# Recognition of a DUF1905 domain by a minibinder

The target is a DUF1905 domain-containing protein from Actinomycetota. Its site consists mostly of strands, bordered by loops and a helix.

Target sequence: MDDYEFSAELWIWQARQEDGWTFLSVPDEVSEEIRAYAASRPPTGFGSVRVSVTIEDSTWQTSVFPGDSGRYALPIKKAVRRAQGIEAGDVATVRLRIIDS

Starting 79-residue binder: GIVTRTFTFSVLDLKKLKKEEDEFYPFIVLDYLVSELRRRGEIKDAEILRRRFIEEVAKRIDEAIANGDSTLTLEVLVQ

Predicted structure:
Amino acid sequence: MDDYEFSAELWIWQARQEDGWTFLSVPDEVSEEIRAYAASRPPTGFGSVRVSVTIEDSTWQTSVFPGDSGRYALPIKKAVRRAQGIEAGDVATVRLRIIDS
Amino acid sequence: GIVTRTFTFSVLDLKKLKKEEDEFYPFIVLDYLVSELRRRGEIKDAEILRRRFIEEVAKRIDEAIANGDSTLTLEVLVQ
């Protein structure tokens, strides 16, 4: 699987009163690649796809979830945000690889 | 009428998931619930379920952990 590299802004989805959930939207071109991959595989829950993600020197695994705009939403968990000193409103450069399973 | 399904989780497993996924553990639990419902042919609109239940799932998990429960049972509306 190829690595994809892009920059995008972190944003908060606030379903709770507290901190909410911080996501990064995967750009259209990369989202189309992820969607094509997902279409070739058995469906998962919400159509999520497991990925390996790198921002600077943080690398972790997570799932990207389909968004209502056709873009996947990438979770940026607290441990990564603290390690990299980033928050909603910041732009991060992301390297993403689909984990084939 | 209205049809529901129940799912029971070990609180120890939920604690481990919370440690691994940070604040995103409720999304993983919901993804699992939706996968199970789809396998049974019982749900077609998973996105509505996600939006309606993510806050409830997070609250229920946090409460079960805080209370020291051994299990958590969730009821999911399937119609």

The strands display aromatic W13, W21, F23 and F65, with F46 in a loop and charged R50, D68, K77 and R81 around them. All structures and outcomes here are computed, and none has been confirmed by experiment. Each step mutates the baseline, the best binder so far.

## The aromatic patch and the adjoining loop

If E20D and F27Y were made, predicted binding would be severely compromised. The binder's E20 only grazes target K77, while F27, in the second helix, rests against target W13, W21, F23 and F65. The variant has no reliable pose, leaving the cause unclear.

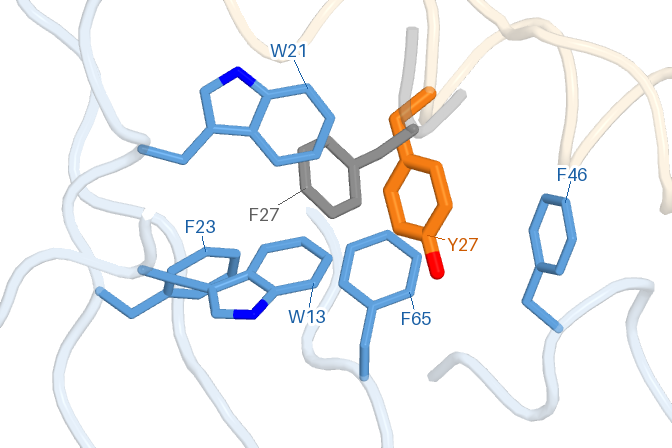
F27Y beside target W13, W21, F23 and F65, with the old side chain gray, the new orange and target residues blue. In every panel, a dashed line is a polar contact in that particular model; a bond that most other predictions lack is treated as absent in the text.

Given E23A and F27P, the binder is expected to bind far worse, and it cannot be placed with confidence. Alanine cannot keep loop residue E23's salt bridge to target R81, and proline removes the aromatic ring and may distort the helix.

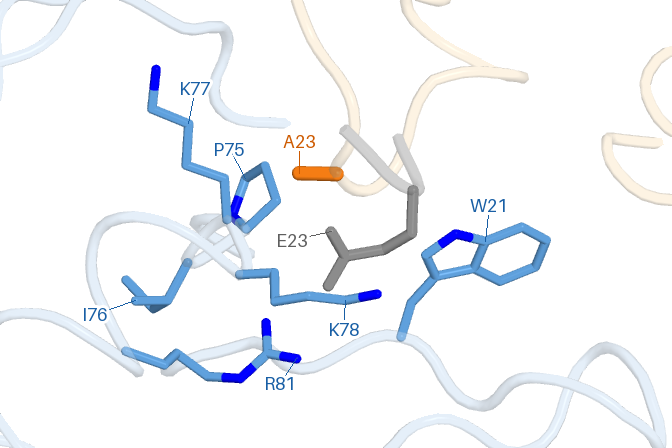
E23A near target W21, K77, K78 and R81.

The pair E23S and F27L greatly weakens predicted affinity. Serine retains only the backbone hydrogen bond to target W21. Leucine keeps target W21 and F65 and reaches F46, but loses W13 and F23, suggesting that it covers the patch poorly.

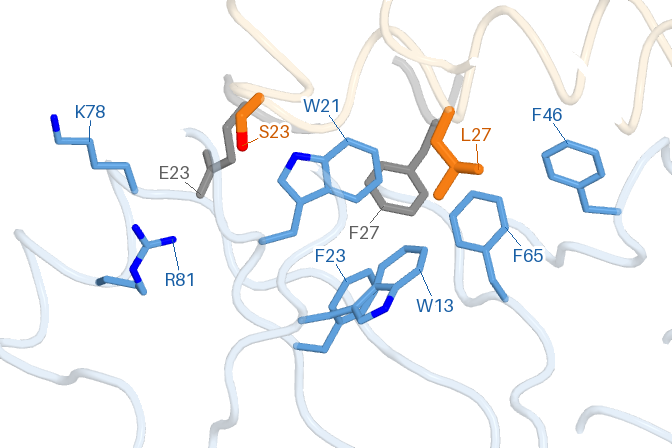
F27L and E23S with target W13, W21, F23, F65 and R81.

## The charged rim and the binder's loop

What E20M and R50K produce is essentially unaltered predicted binding. Methionine lies against the target's R50, while the new lysine, in the binder's third helix, trades packing on target F46 for a salt bridge to D68. Gains and losses may cancel, and the starting design remains the baseline.

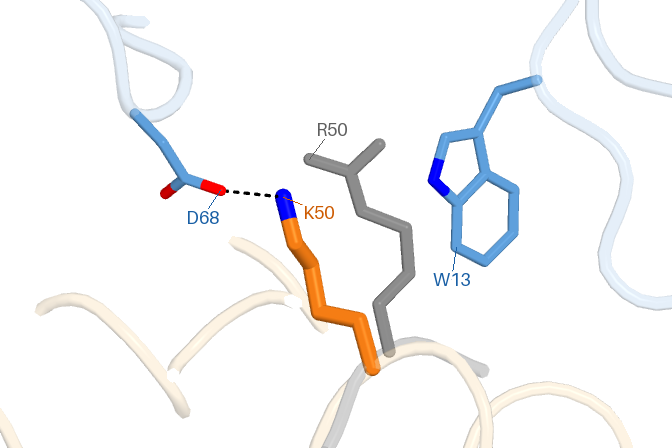
R50K with target W13 and D68, the old binder overlaid on the new pose.

With F24T and E55N installed, the binder is expected to prove inferior. Its loop residue F24 nestles among target W21, F23, P75, I76 and K77, whereas the small threonine reaches only P75. Asparagine also gives up E55's contacts with target A15 and the R16 backbone.

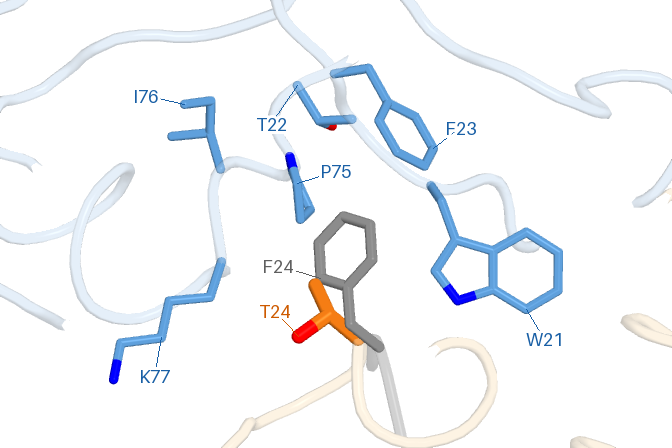
F24T among target W21, F23, P75, I76 and K77.

If E21L and E23I were made, modelled binding would suffer greatly. No dependable pose emerges. The loop's two glutamates pair with target R50 and R81, and hydrocarbon side chains can replace neither salt bridge.

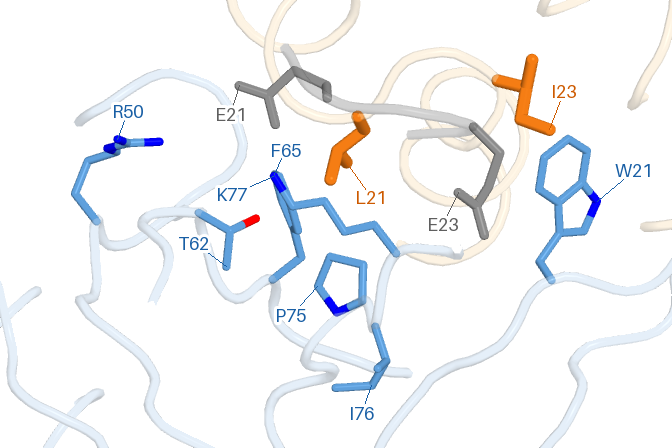
E23I and E21L near target W21, R50, T62 and K77.

## The helices facing F65 and F46

Given E20D and D31S, the binder is predicted to bind better. D20 now lies against target R50. Serine, in the second helix, keeps D31's packing on target F65 but drops its hydrogen bonds to S48 and the F46 backbone. The binder's I28 gains target F65 and its R51 gains W13, although E23 loses its bridge to R81. A smaller, neutral residue 31 may let the helix settle differently, but neither mutation is tested alone. Both enter the baseline.

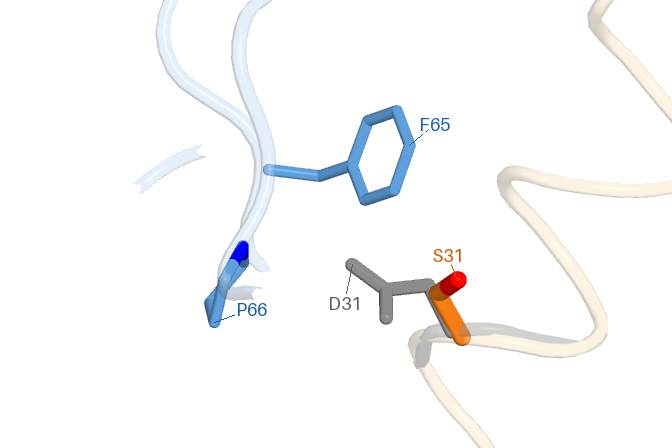
D31S beside target F65 and P66, the old binder overlaid on the new pose.

The pair D13N and D22A sharply weakens predicted affinity. In this baseline, D13 of the first helix packs against target F46; asparagine hardly reaches it, and the binder's F9 and L14 lose it too. Alanine gives up a faint contact with target K77. Loosened packing around F46 may explain the loss.

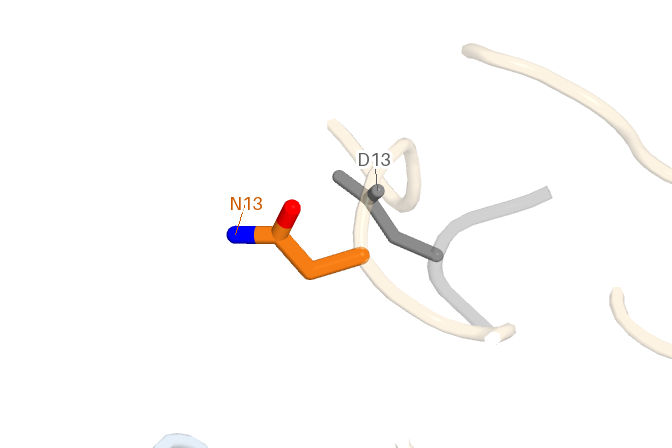
D13N, the old binder overlaid on the new pose, with no target residue close enough to draw.

## Ring size and the aromatic patch

What P26Q and F27Y produce is tighter predicted binding. Glutamine brushes target W21, where proline makes no lasting contact. Tyrosine adds W21 to the target residues W13, F23 and F65 that F27 touches in this baseline, and the binder's E23 regains target K77 and R81. Replacing proline may relax the helix. Both mutations are carried forward. E20D and F27Y, so unfavorable on the starting design, now coexist with S31 and Q26, a sign that context matters.

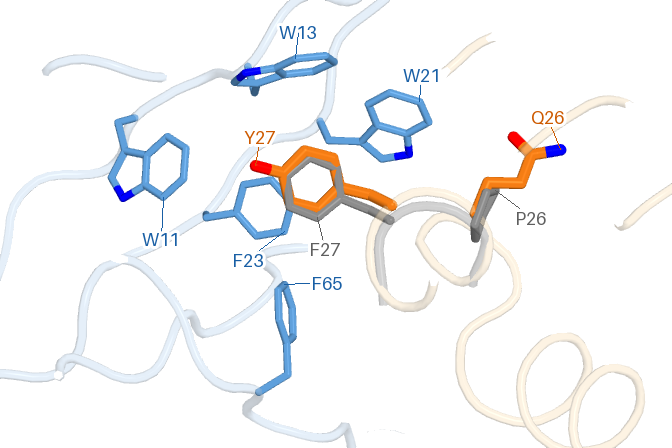
F27Y and P26Q with target W11, W13, W21, F23 and F65.

With F24W and E55R installed, the binder is predicted to be inferior. Tryptophan loses target I76, and the neighboring E23 lets go of target K77, K78 and R81, perhaps displaced by the larger ring. Arginine replaces a salt bridge to target R16 with a glancing contact between like charges.

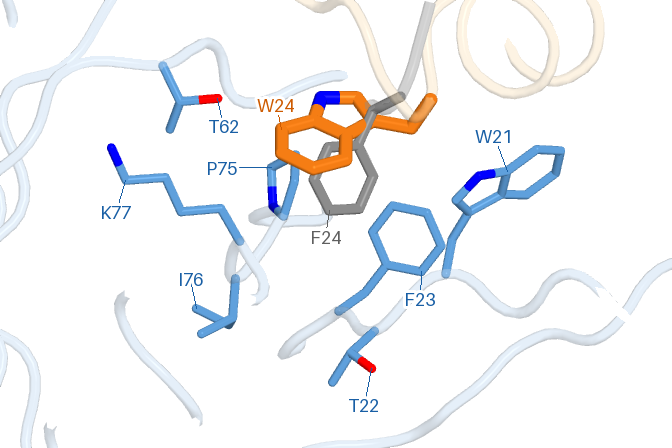
F24W among target W21, F23, P75, I76 and K77.

If Y27I and I54M were made, computed binding would be badly compromised. The binder's Y27 and I54 both rest on target W13 and W21, so this shared packing is plausibly disturbed, though the variant's pose is too uncertain to tell.

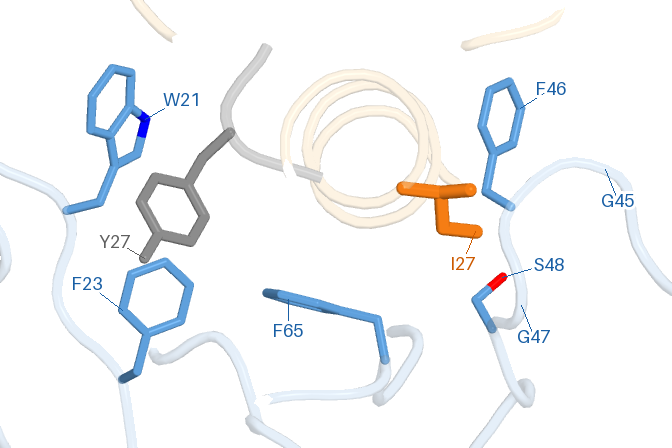
Y27I with target W21, F23, F46 and F65, the variant overlaid on the earlier pose.

Given F24W and Y32K, the binder is expected to bind much worse. Tryptophan misses target F23 and I76, and E23 again loses the same three partners, which points to the larger ring that both F24W variants share. Lysine still touches target F46, but without tyrosine's aromatic face.

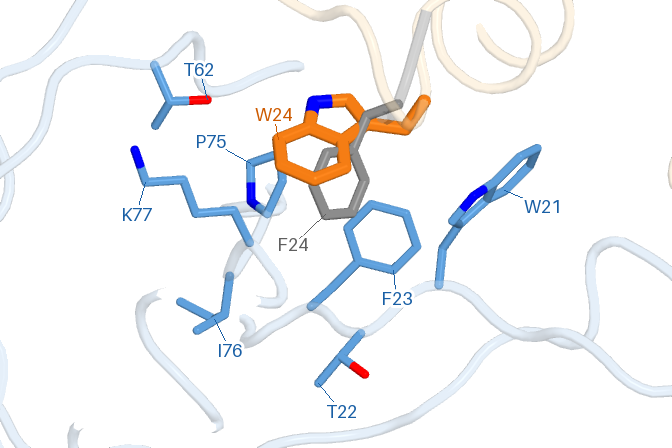
F24W with target W21, F23, T62, P75 and K77.

The pair E23K and Y27F weakens predicted affinity drastically, leaving no trustworthy pose. Lysine puts a positive charge where glutamate meets target K77 and R81. Repulsion seems the likelier cause, since earlier baselines accommodate F27, but the effects are not separated.

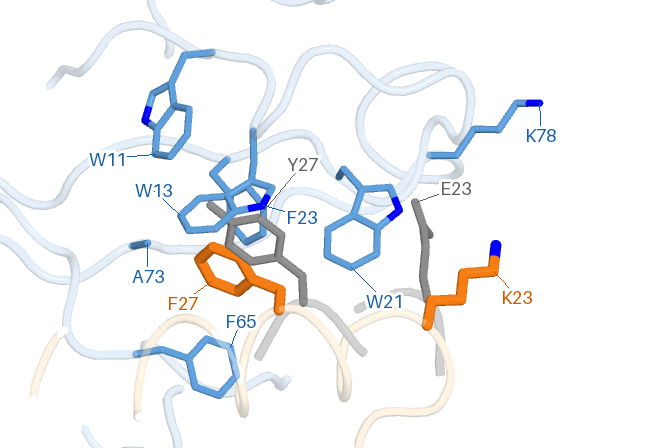
Y27F and E23K with target W13, W21, F23, F65 and K78.

## The edge at P66 and D68

What S31G and R50W produce is much weaker predicted binding. In this baseline, S31 hydrogen-bonds to the target's P66 backbone; glycine loses that bond, and it scarcely meets F65. Tryptophan keeps target W13 but forfeits the arginine's salt bridge to D68, while the binder's E47 loses its hydrogen bond to W13.

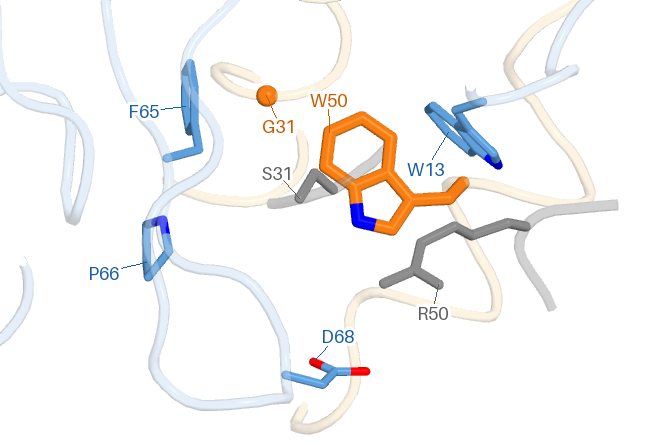
R50W and S31G with target W13, F65, P66 and D68.

With S31Q and A46I installed, the binder is expected to prove far inferior. Glutamine keeps target F65 but loses the P66 hydrogen bond, and isoleucine loses alanine's slight contact with target D68. The binder's E47 parts from W13 and its R50 from D68, suggesting that added bulk shifts the third helix.

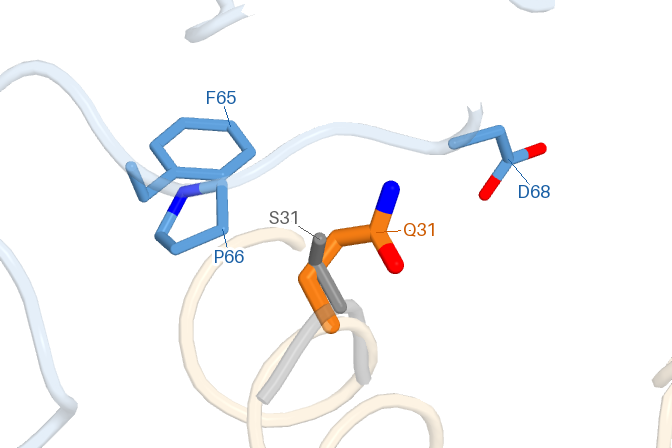
S31Q beside target F65, P66 and D68.

## The hydrophobic flanks

If I28K and I54Y were made, predicted binding would be heavily compromised. No credible pose is found. Lysine brings charge to a spot that packs on target F65, and tyrosine may be too large for I54's place against target W13 and W21.

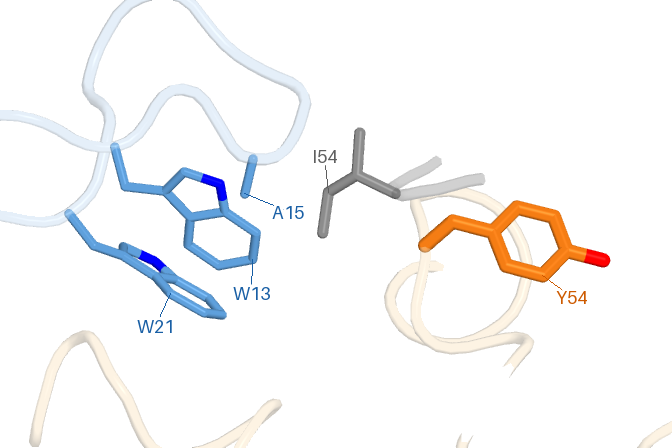
I54Y beside target W13, A15 and W21.

Given L17G and Y32R, the binder is predicted to bind far worse. Both original residues pack on target F46. Glycine removes a side chain and arginine replaces a ring with a charge, which may undo that cradle, although the modelled pose is unreliable.

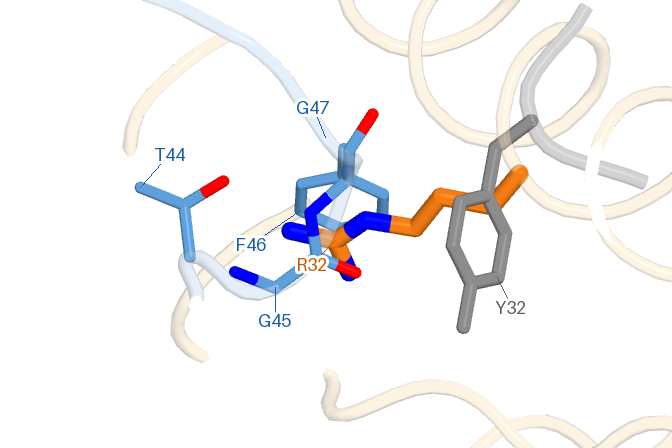
Y32R near target G45, F46 and G47, the variant overlaid on the earlier pose.

## What the target asks of a binder

The best design carries E20D, P26Q, F27Y and D31S. Its modelled interface is confident, and it is predicted to bind far better than the starting design.

Final sequence: GIVTRTFTFSVLDLKKLKKDEDEFYQYIVLSYLVSELRRRGEIKDAEILRRRFIEEVAKRIDEAIANGDSTLTLEVLVQ

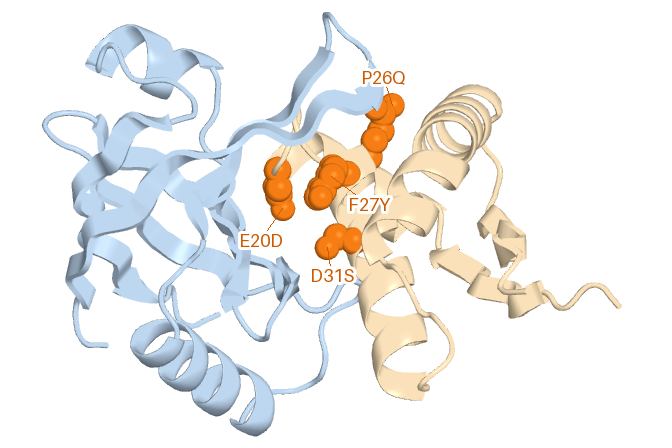
The final complex, target pale blue and binder pale orange, with side chains that differ from the start as orange spheres.

Because mutations come in pairs, individual preferences are inferences. The predictions favor an aromatic residue at binder position 27, spanning target W13, W21, F23 and F65, and phenylalanine at 24, reaching P75 and I76. The binder's I28 and I54 extend this hydrophobic packing, while its F9, D13, L14, L17, V29 and Y32 surround target F46.

At the rim, the predictions favor complementary charges: binder glutamates 21, 23 and 55 facing target R50, R81 and R16, and a basic residue at 50 facing D68. Position 31 appears to suit serine, small yet able to hydrogen-bond to the target's P66 backbone.

The changes to avoid, judging by these models, are non-aromatic residues at 27, threonine or tryptophan at 24, glycine or glutamine at 31, loss of the rim's charge pairs, and new positive charges against target F46 or F65.